# Changes to a minibinder against a bacterial enoyl-CoA hydratase/isomerase family protein

The surface covered by the binder comprised an exposed strand edge and the neighbouring helices and loops of the target, a bacterial enoyl-CoA hydratase/isomerase family protein. The 67-residue minibinder paired its C-terminal strand with that edge and laid its first helix against the helical face. All structures and effects on binding described here came from computation rather than experiment.

Target sequence: MHQRSGPFFGQIEAGFGAVPGAGGIQHLSRLLGRGRAMEVILSSNDYDAELAERDGWVNRAIPQRELAEFVSALAHRLANFPEAGPVGIKRRINDVSLAPVADVRTDAALFQQTIREPRAQARTGELLEGGMQTRGELERDFGPALGRLKS

Starting binder: GFDRDEIRKLVRIMFPDMDDEEEIEKMVNILSAALEAAENGDSSLAQLLLFMSELSQYSFFRFIYYN

A model of the two together, with the target as the first chain:
Amino acid sequence: MHQRSGPFFGQIEAGFGAVPGAGGIQHLSRLLGRGRAMEVILSSNDYDAELAERDGWVNRAIPQRELAEFVSALAHRLANFPEAGPVGIKRRINDVSLAPVADVRTDAALFQQTIREPRAQARTGELLEGGMQTRGELERDFGPALGRLKS
Amino acid sequence: GFDRDEIRKLVRIMFPDMDDEEEIEKMVNILSAALEAAENGDSSLAQLLLFMSELSQYSFFRFIYYN
């Protein structure tokens, strides 16, 4: 018998009727590319470790017993390299890939605007009531649960 | 394990624009404590969370695990 455990990924705001405001649009669009970010953010689907790796959300999904050794080996290798290279690379990739503050602020404002809409408030209330009645389902199957909301 | 010089290098790589030596040493102490906790069996998760929060801010590595 094999049971899978580990983190689940997803952007649930669309399911409530809101635009993600905490950086998800900016960061996931850069990380996943346009097509996968569109699917992830619009659908509020749940993604497991294997899908997260396949889509590029994470570099690797690693068996838990192997994680410490893998991370340690990578960290030791980076610490062995002459410092100027890795430092410069990190700085340049940051400059290319991090979102401008103004764009993040725009998304935060859209989140505030959309989450306050009457339908978004109603769906949030409905989910909380349903969650009290279907706790296990909501903890593991947010996408389907959000799709079943009537509001 | 990691010696302190290795940890300082990792901190400088994680935060390439951090010039304040006092701030760098604070981060070195934090990372060192997390790694020591992981070595003592307290939590490999604590070590992972520290690495994920500092290395994976869209700029380094993102790892997850499964059973």

Each round altered the parent, the best design up to that point, and was compared with it. Changes were carried forward only where stated.

1. The changes p.Glu6Leu and p.Ile13Val altered the binder's first helix, where Glu6 rested on target Ala79 and Ile13 on target Pro86. The variant ranked far worse. It could not be placed reliably on the target, and neither change could be singled out as the cause.

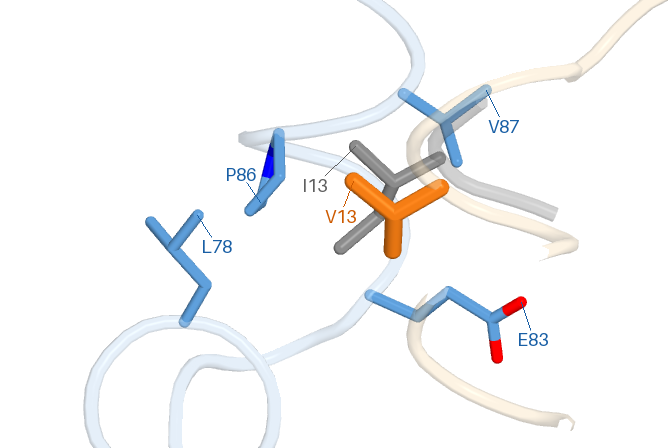
The change p.Ile13Val near target Leu78, Glu83, Pro86 and Val87, with the old side chain gray, the new one orange and target residues blue. The close-ups each come from a single predicted structure, whose polar contacts are dashed; only those that persist from model to model count as bonds in the text.

2. Binder Asp17, a loop residue forming a salt bridge with target Arg91, underwent p.Asp17Tyr. This design ranked worse. The tyrosine lay against Arg91 and hydrogen-bonded to its backbone and to target Asp95, while contacts elsewhere with target Glu83 and Val71 lapsed. The new interactions apparently did not compensate for the charge pair.

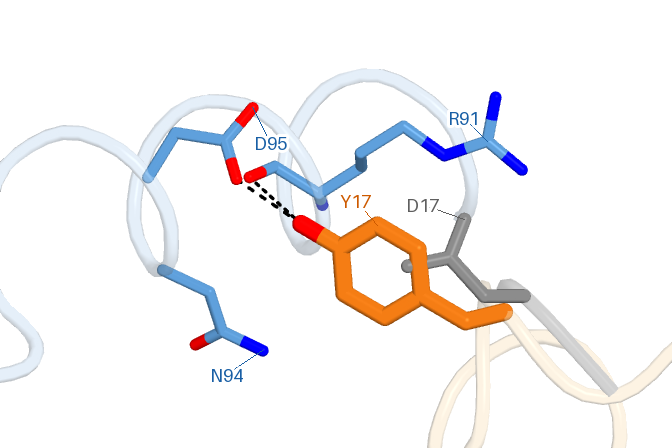
The change p.Asp17Tyr beside target Arg91, Asn94 and Asp95.

3. With p.Glu6Arg, the charge was reversed on the helical residue touching target Ala79. The result ranked worse. Arginine kept that contact and hydrogen-bonded to target Asn80, but the binder strand lost contacts with target Val71 and Pro7 while gaining one with Ile62. The local contacts did not explain the decline.

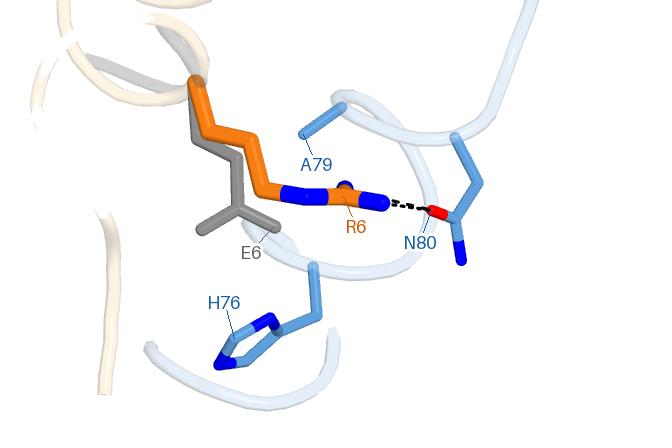
Target His76, Ala79 and Asn80 around p.Glu6Arg.

4. In the binder's second helix, p.Ala38Leu enlarged a residue that had no consistent contact with the target. The variant ranked better and became the parent. Leucine reached target Leu67, Ala68 and Val71, probably burying a hydrophobic patch that alanine was too short to cover.

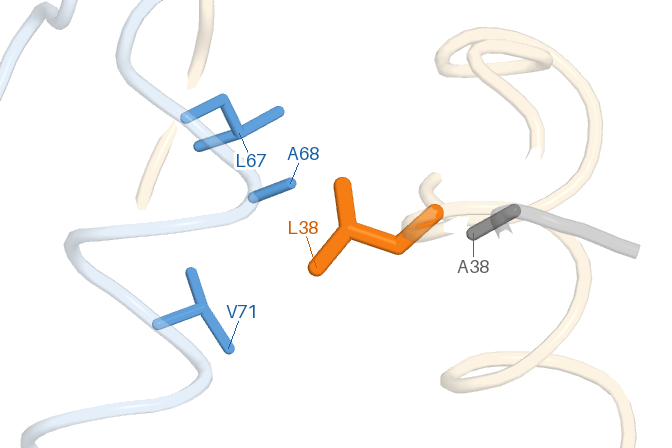
The change p.Ala38Leu near target Leu67, Ala68 and Val71, with the old binder superimposed on the new pose.

5. At the binder's N terminus, p.Gly1Thr and p.Phe2Thr replaced a glycine that grazed target His76 and a ring lying on target Ser72, Ala75 and His76. The pair ranked far worse, and no dependable binding arrangement emerged. Loss of the ring was a plausible cause, although this round did not isolate it.

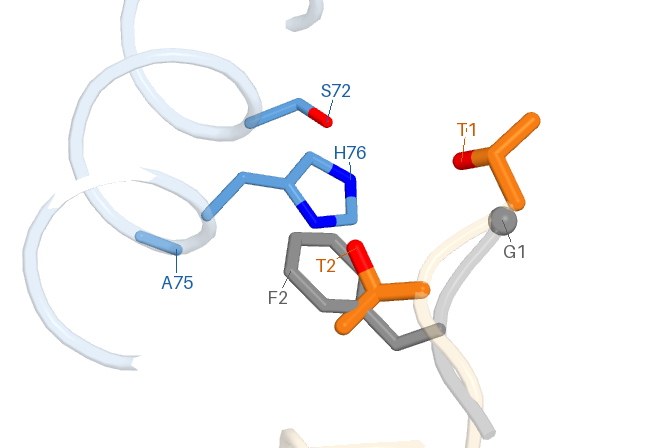
The changes p.Phe2Thr and p.Gly1Thr beside target Ser72, Ala75 and His76.

6. This round combined p.Ile13Ala with p.Tyr66Val. Binder Ile13 touched target Pro86, while the strand residue Tyr66 covered target Ala49, Ala61, Ile62 and Pro63 and paired with the backbone of Ile62 and Gln64. The combination ranked far worse, leaving the binder's position uncertain. Trimming nonpolar surface at separate sites may have loosened both helix and strand.

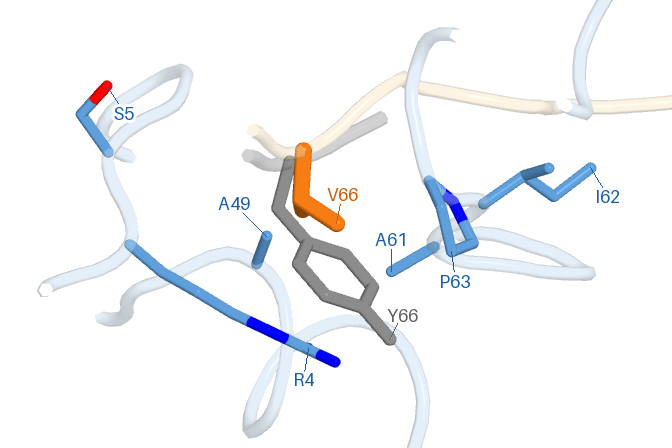
The change p.Tyr66Val among target Ala49, Ala61, Ile62 and Pro63.

7. The single change p.Leu10Gln affected a first-helix residue seated against target Ala75, Leu78 and Ala79. It ranked far worse and yielded no convincing complex. This nonpolar patch probably could not satisfy the hydrogen-bonding needs of a buried amide.

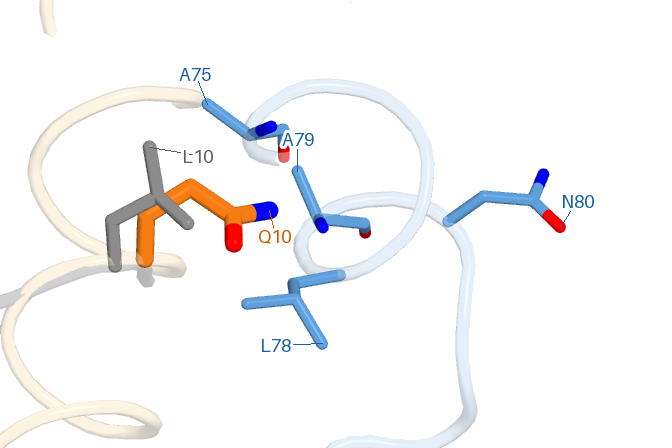
The change p.Leu10Gln near target Ala75, Leu78 and Ala79, with the variant overlaid on the earlier design's pose.

8. The loop changes p.Phe2Val, p.Gly41Leu and p.Gln57Phe came together. Binder Phe2 lay on target Ser72, Ala75 and His76, whereas Gly41 and Gln57 only brushed target Gln64 and Leu98, respectively. The design ranked far worse. Valine retained the ring's partners, Leu41 remained marginal and Phe57 found no lasting contact, while binder Lys9 and Leu10 lost interactions. The first helix may have been seated less well, though no single change could be blamed.

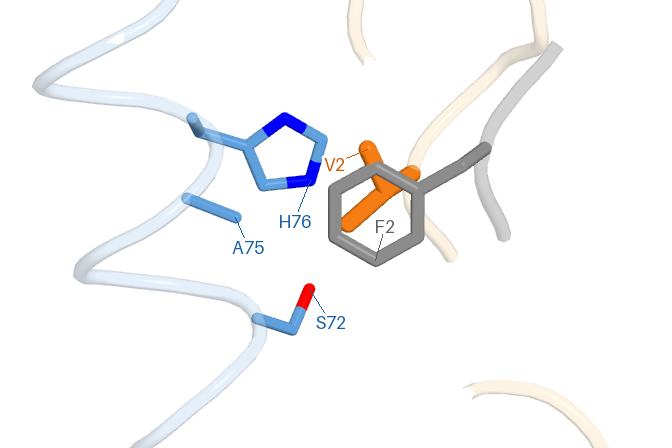
Target Ser72, Ala75 and His76 around p.Phe2Val.

9. On its own, p.Phe2Leu put an aliphatic side chain in place of the ring touching target Ser72, Ala75 and His76. The variant ranked worse. Leucine kept Ala75 and His76 but missed Ser72, suggesting that a broad aromatic face covered this helical surface more fully.

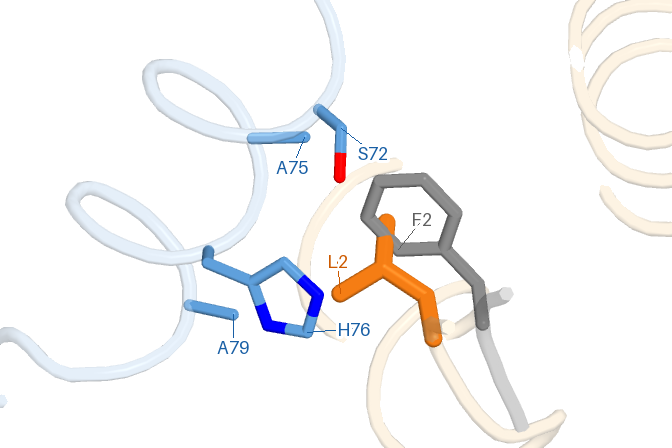
The change p.Phe2Leu beside target Ser72, Ala75, His76 and Ala79.

10. The change p.Ile13Ala was joined by the loop changes p.Leu55Ile and p.Phe61Leu. In the parent, Ile13 met target Pro86, Phe61 met target Leu74, and Leu55 had no regular partner. Together they ranked far worse, with no well-defined placement. Shrinking the contacting hydrophobic side chains was a likely but unisolated cause.

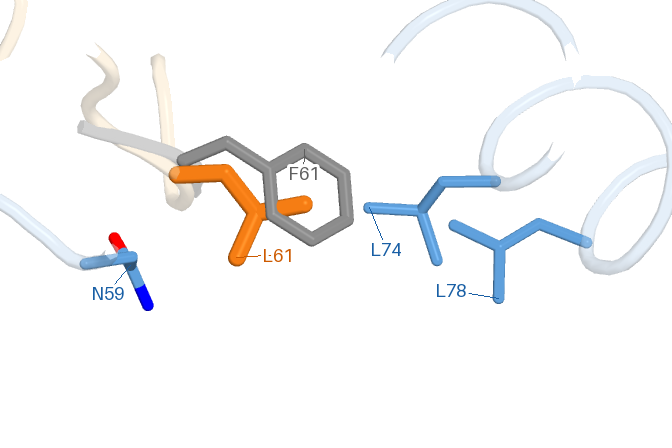
The change p.Phe61Leu near target Asn59, Leu74 and Leu78.

11. The changes p.Arg62Asn and p.Ile64Thr lay just before and within the binder strand. Arg62 hydrogen-bonded to target His27 and Asn59 and touched Val58; binder Ile64 contacted target Pro7, Phe9, Ala49, Val58 and Ala61 and paired with Arg60 and Ile62. The design ranked better, and both changes were kept. Backbone pairing persisted, asparagine traded the His27 bond for one to the backbone of target Trp57, and threonine gave up only Pro7. Binder Phe60 also gained target Leu74 and Ala75, so the smaller side chains may jointly have let this segment settle closer.

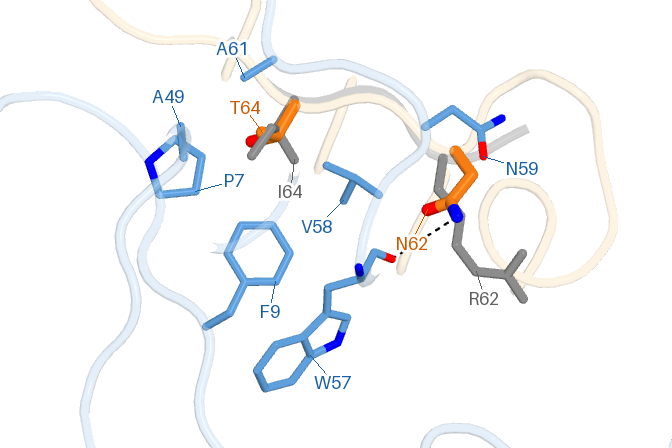
The changes p.Ile64Thr and p.Arg62Asn among target Phe9, Ala49, Trp57, Val58 and Asn59.

12. This round introduced p.Met18Glu, p.Ser44Glu and p.Tyr58Gly. Binder Met18, in a loop, and Ser44, in the third helix, lacked stable target contacts; the loop residue Tyr58 touched target Leu98 and hydrogen-bonded through its backbone to target Lys90. Ranking better, the variant became the parent. Neither glutamate engaged the target, and glycine merely skimmed target His27 and Leu31. The contacts did not explain the gain, though loop flexibility or overall charge might have contributed.

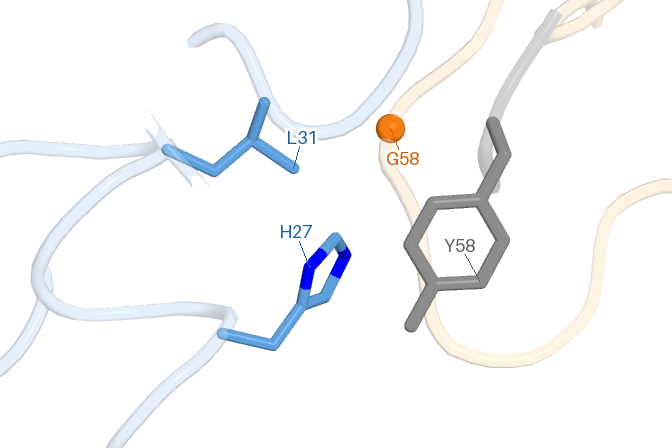
The change p.Tyr58Gly near target His27 and Leu31, with the old binder superimposed on the new pose.

13. A hydroxyl was added by p.Phe63Tyr to the strand residue nestled among target Asn59, Arg60, Ile62, Phe70, Val71 and Leu74. The ranking was essentially unchanged, and the parent was retained. Tyrosine kept every partner except Val71, suggesting that the site accepted either ring.

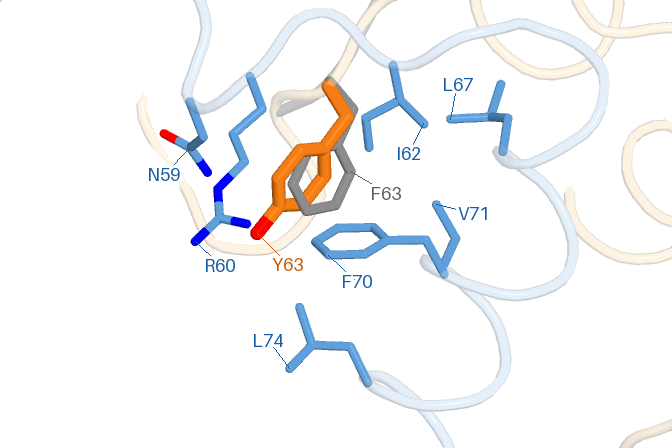
Target Ile62, Phe70, Val71 and Leu74 around p.Phe63Tyr.

14. The changes p.Ile13Val and p.Leu38Ser shortened helical residues, the former touching target Leu78 and Pro86 and the latter target Leu67, Ala68 and Val71. This pair ranked far worse. Valine met target Pro86 and Val87 but lost Leu78, and serine scarcely reached Ala68. Uncovering the patch gained in round 4 probably contributed, although valine may have shared the cost.

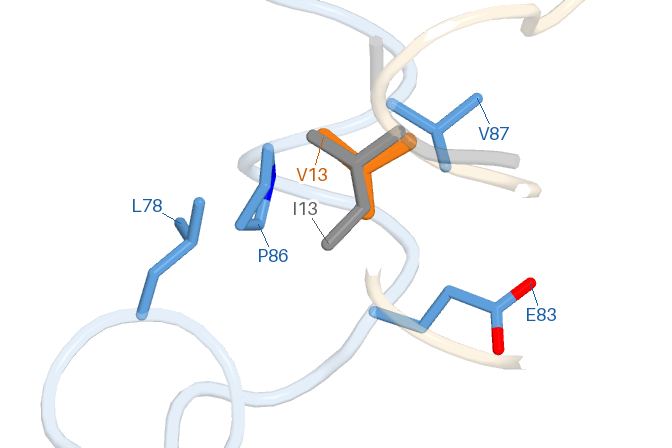
The change p.Ile13Val beside target Leu78, Glu83, Pro86 and Val87.

15. In the binder strand, p.Phe63Arg replaced the ring bordered by target Ile62, Phe70, Val71 and Leu74, and p.Tyr65Ser replaced one touching target Pro7, Gln64 and Leu67. The variant ranked far worse. The binder shifted: arginine lay on target Ala61 and paired with the Ile62 backbone, serine grazed target Ser5, and binder Leu10 and Ile13 left target Leu78. The rings had probably helped hold the strand in register.

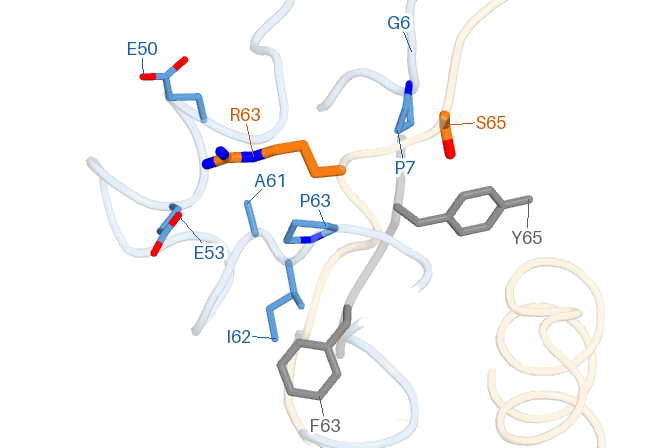
The changes p.Phe63Arg and p.Tyr65Ser near target Pro7, Ala61, Ile62 and Pro63, with the old binder overlaid on the new pose.

16. The changes p.Phe2Thr, p.Phe61Val and p.Phe63Tyr were combined. Binder Phe2 covered target Ser72, Ala75 and His76, Phe61 now touched target Val71 and Ala75, and Phe63 occupied the site around target Phe70. The result ranked far worse and could not be positioned with confidence. Because p.Phe63Tyr alone had been neutral, removal of the other rings was the likelier cause.

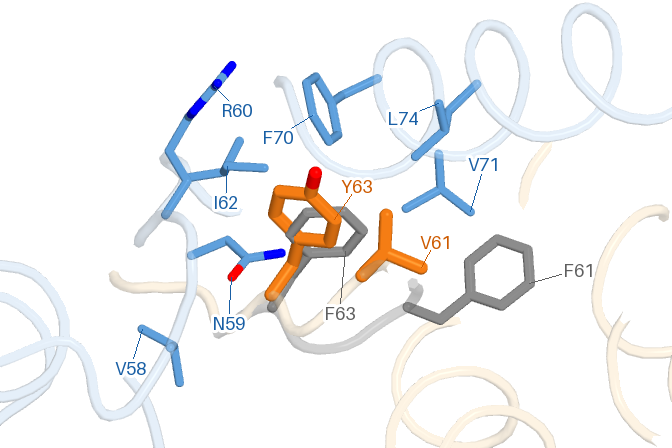
The changes p.Phe63Tyr and p.Phe61Val among target Ile62, Phe70, Val71 and Leu74.

17. In the second helix, p.Asn29Asp added a charge at a binder position with no persistent target contact. It ranked about level with the parent and was not adopted. Aspartate likewise stayed clear of the target, which probably explained the indifference.

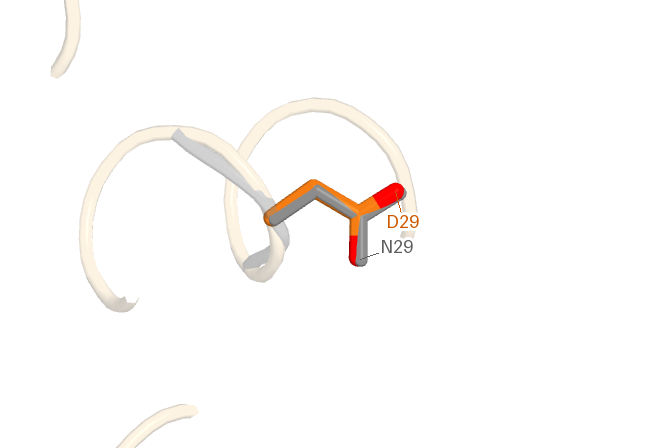
The change p.Asn29Asp, with no target residue near enough to draw.

18. The change p.Leu55Gly removed a loop side chain that did not regularly meet the target. The design ranked about the same, so the parent stood. Glycine made no stable contact either, suggesting that the interface did not depend on this side chain.

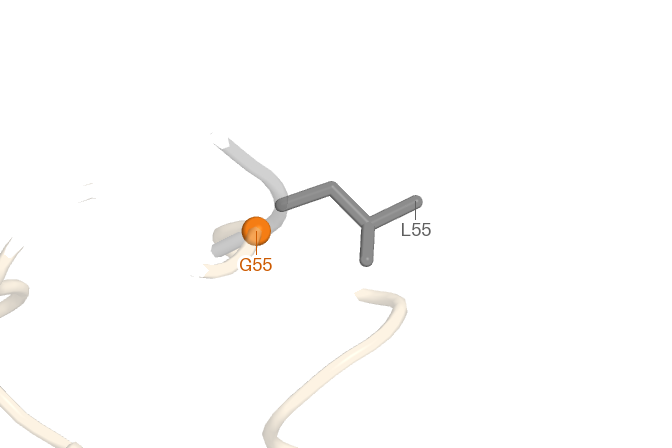
The change p.Leu55Gly, with no target residue within drawing distance.

The best design came from round 12 and carried p.Met18Glu, p.Ala38Leu, p.Ser44Glu, p.Tyr58Gly, p.Arg62Asn and p.Ile64Thr. It ranked far better than the start, and its interface was predicted with confidence.

Final binder: GFDRDEIRKLVRIMFPDEDDEEEIEKMVNILSAALEALENGDSELAQLLLFMSELSQGSFFNFTYYN

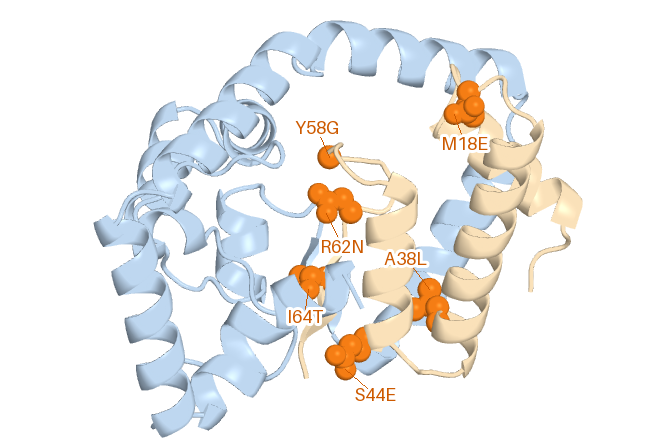
The whole final complex, with the target pale blue, the binder pale orange and side chains differing from the start as orange spheres.

Overall, the predictions favored a binder strand paired with the target backbone from Asn59 to Gln64, together with hydrophobic cover of the adjacent helix. Single changes supported phenylalanine at binder position 2, leucine at 10 and 38, either phenylalanine or tyrosine at 63, and aspartate at 17 opposite target Arg91. Evidence for keeping binder Ile13, Phe61, Tyr65 and Tyr66 came only from combined changes, as did that for the small polar pair Asn62 and Thr64 and for Gly58 with Glu18 and Glu44. Binder positions 29 and 55 tolerated the changes tried alone. The predictions disfavored arginine at position 6, loss of the salt bridge, and smaller or polar replacements for the hydrophobic side chains facing the target helix from Leu67 to Ala79.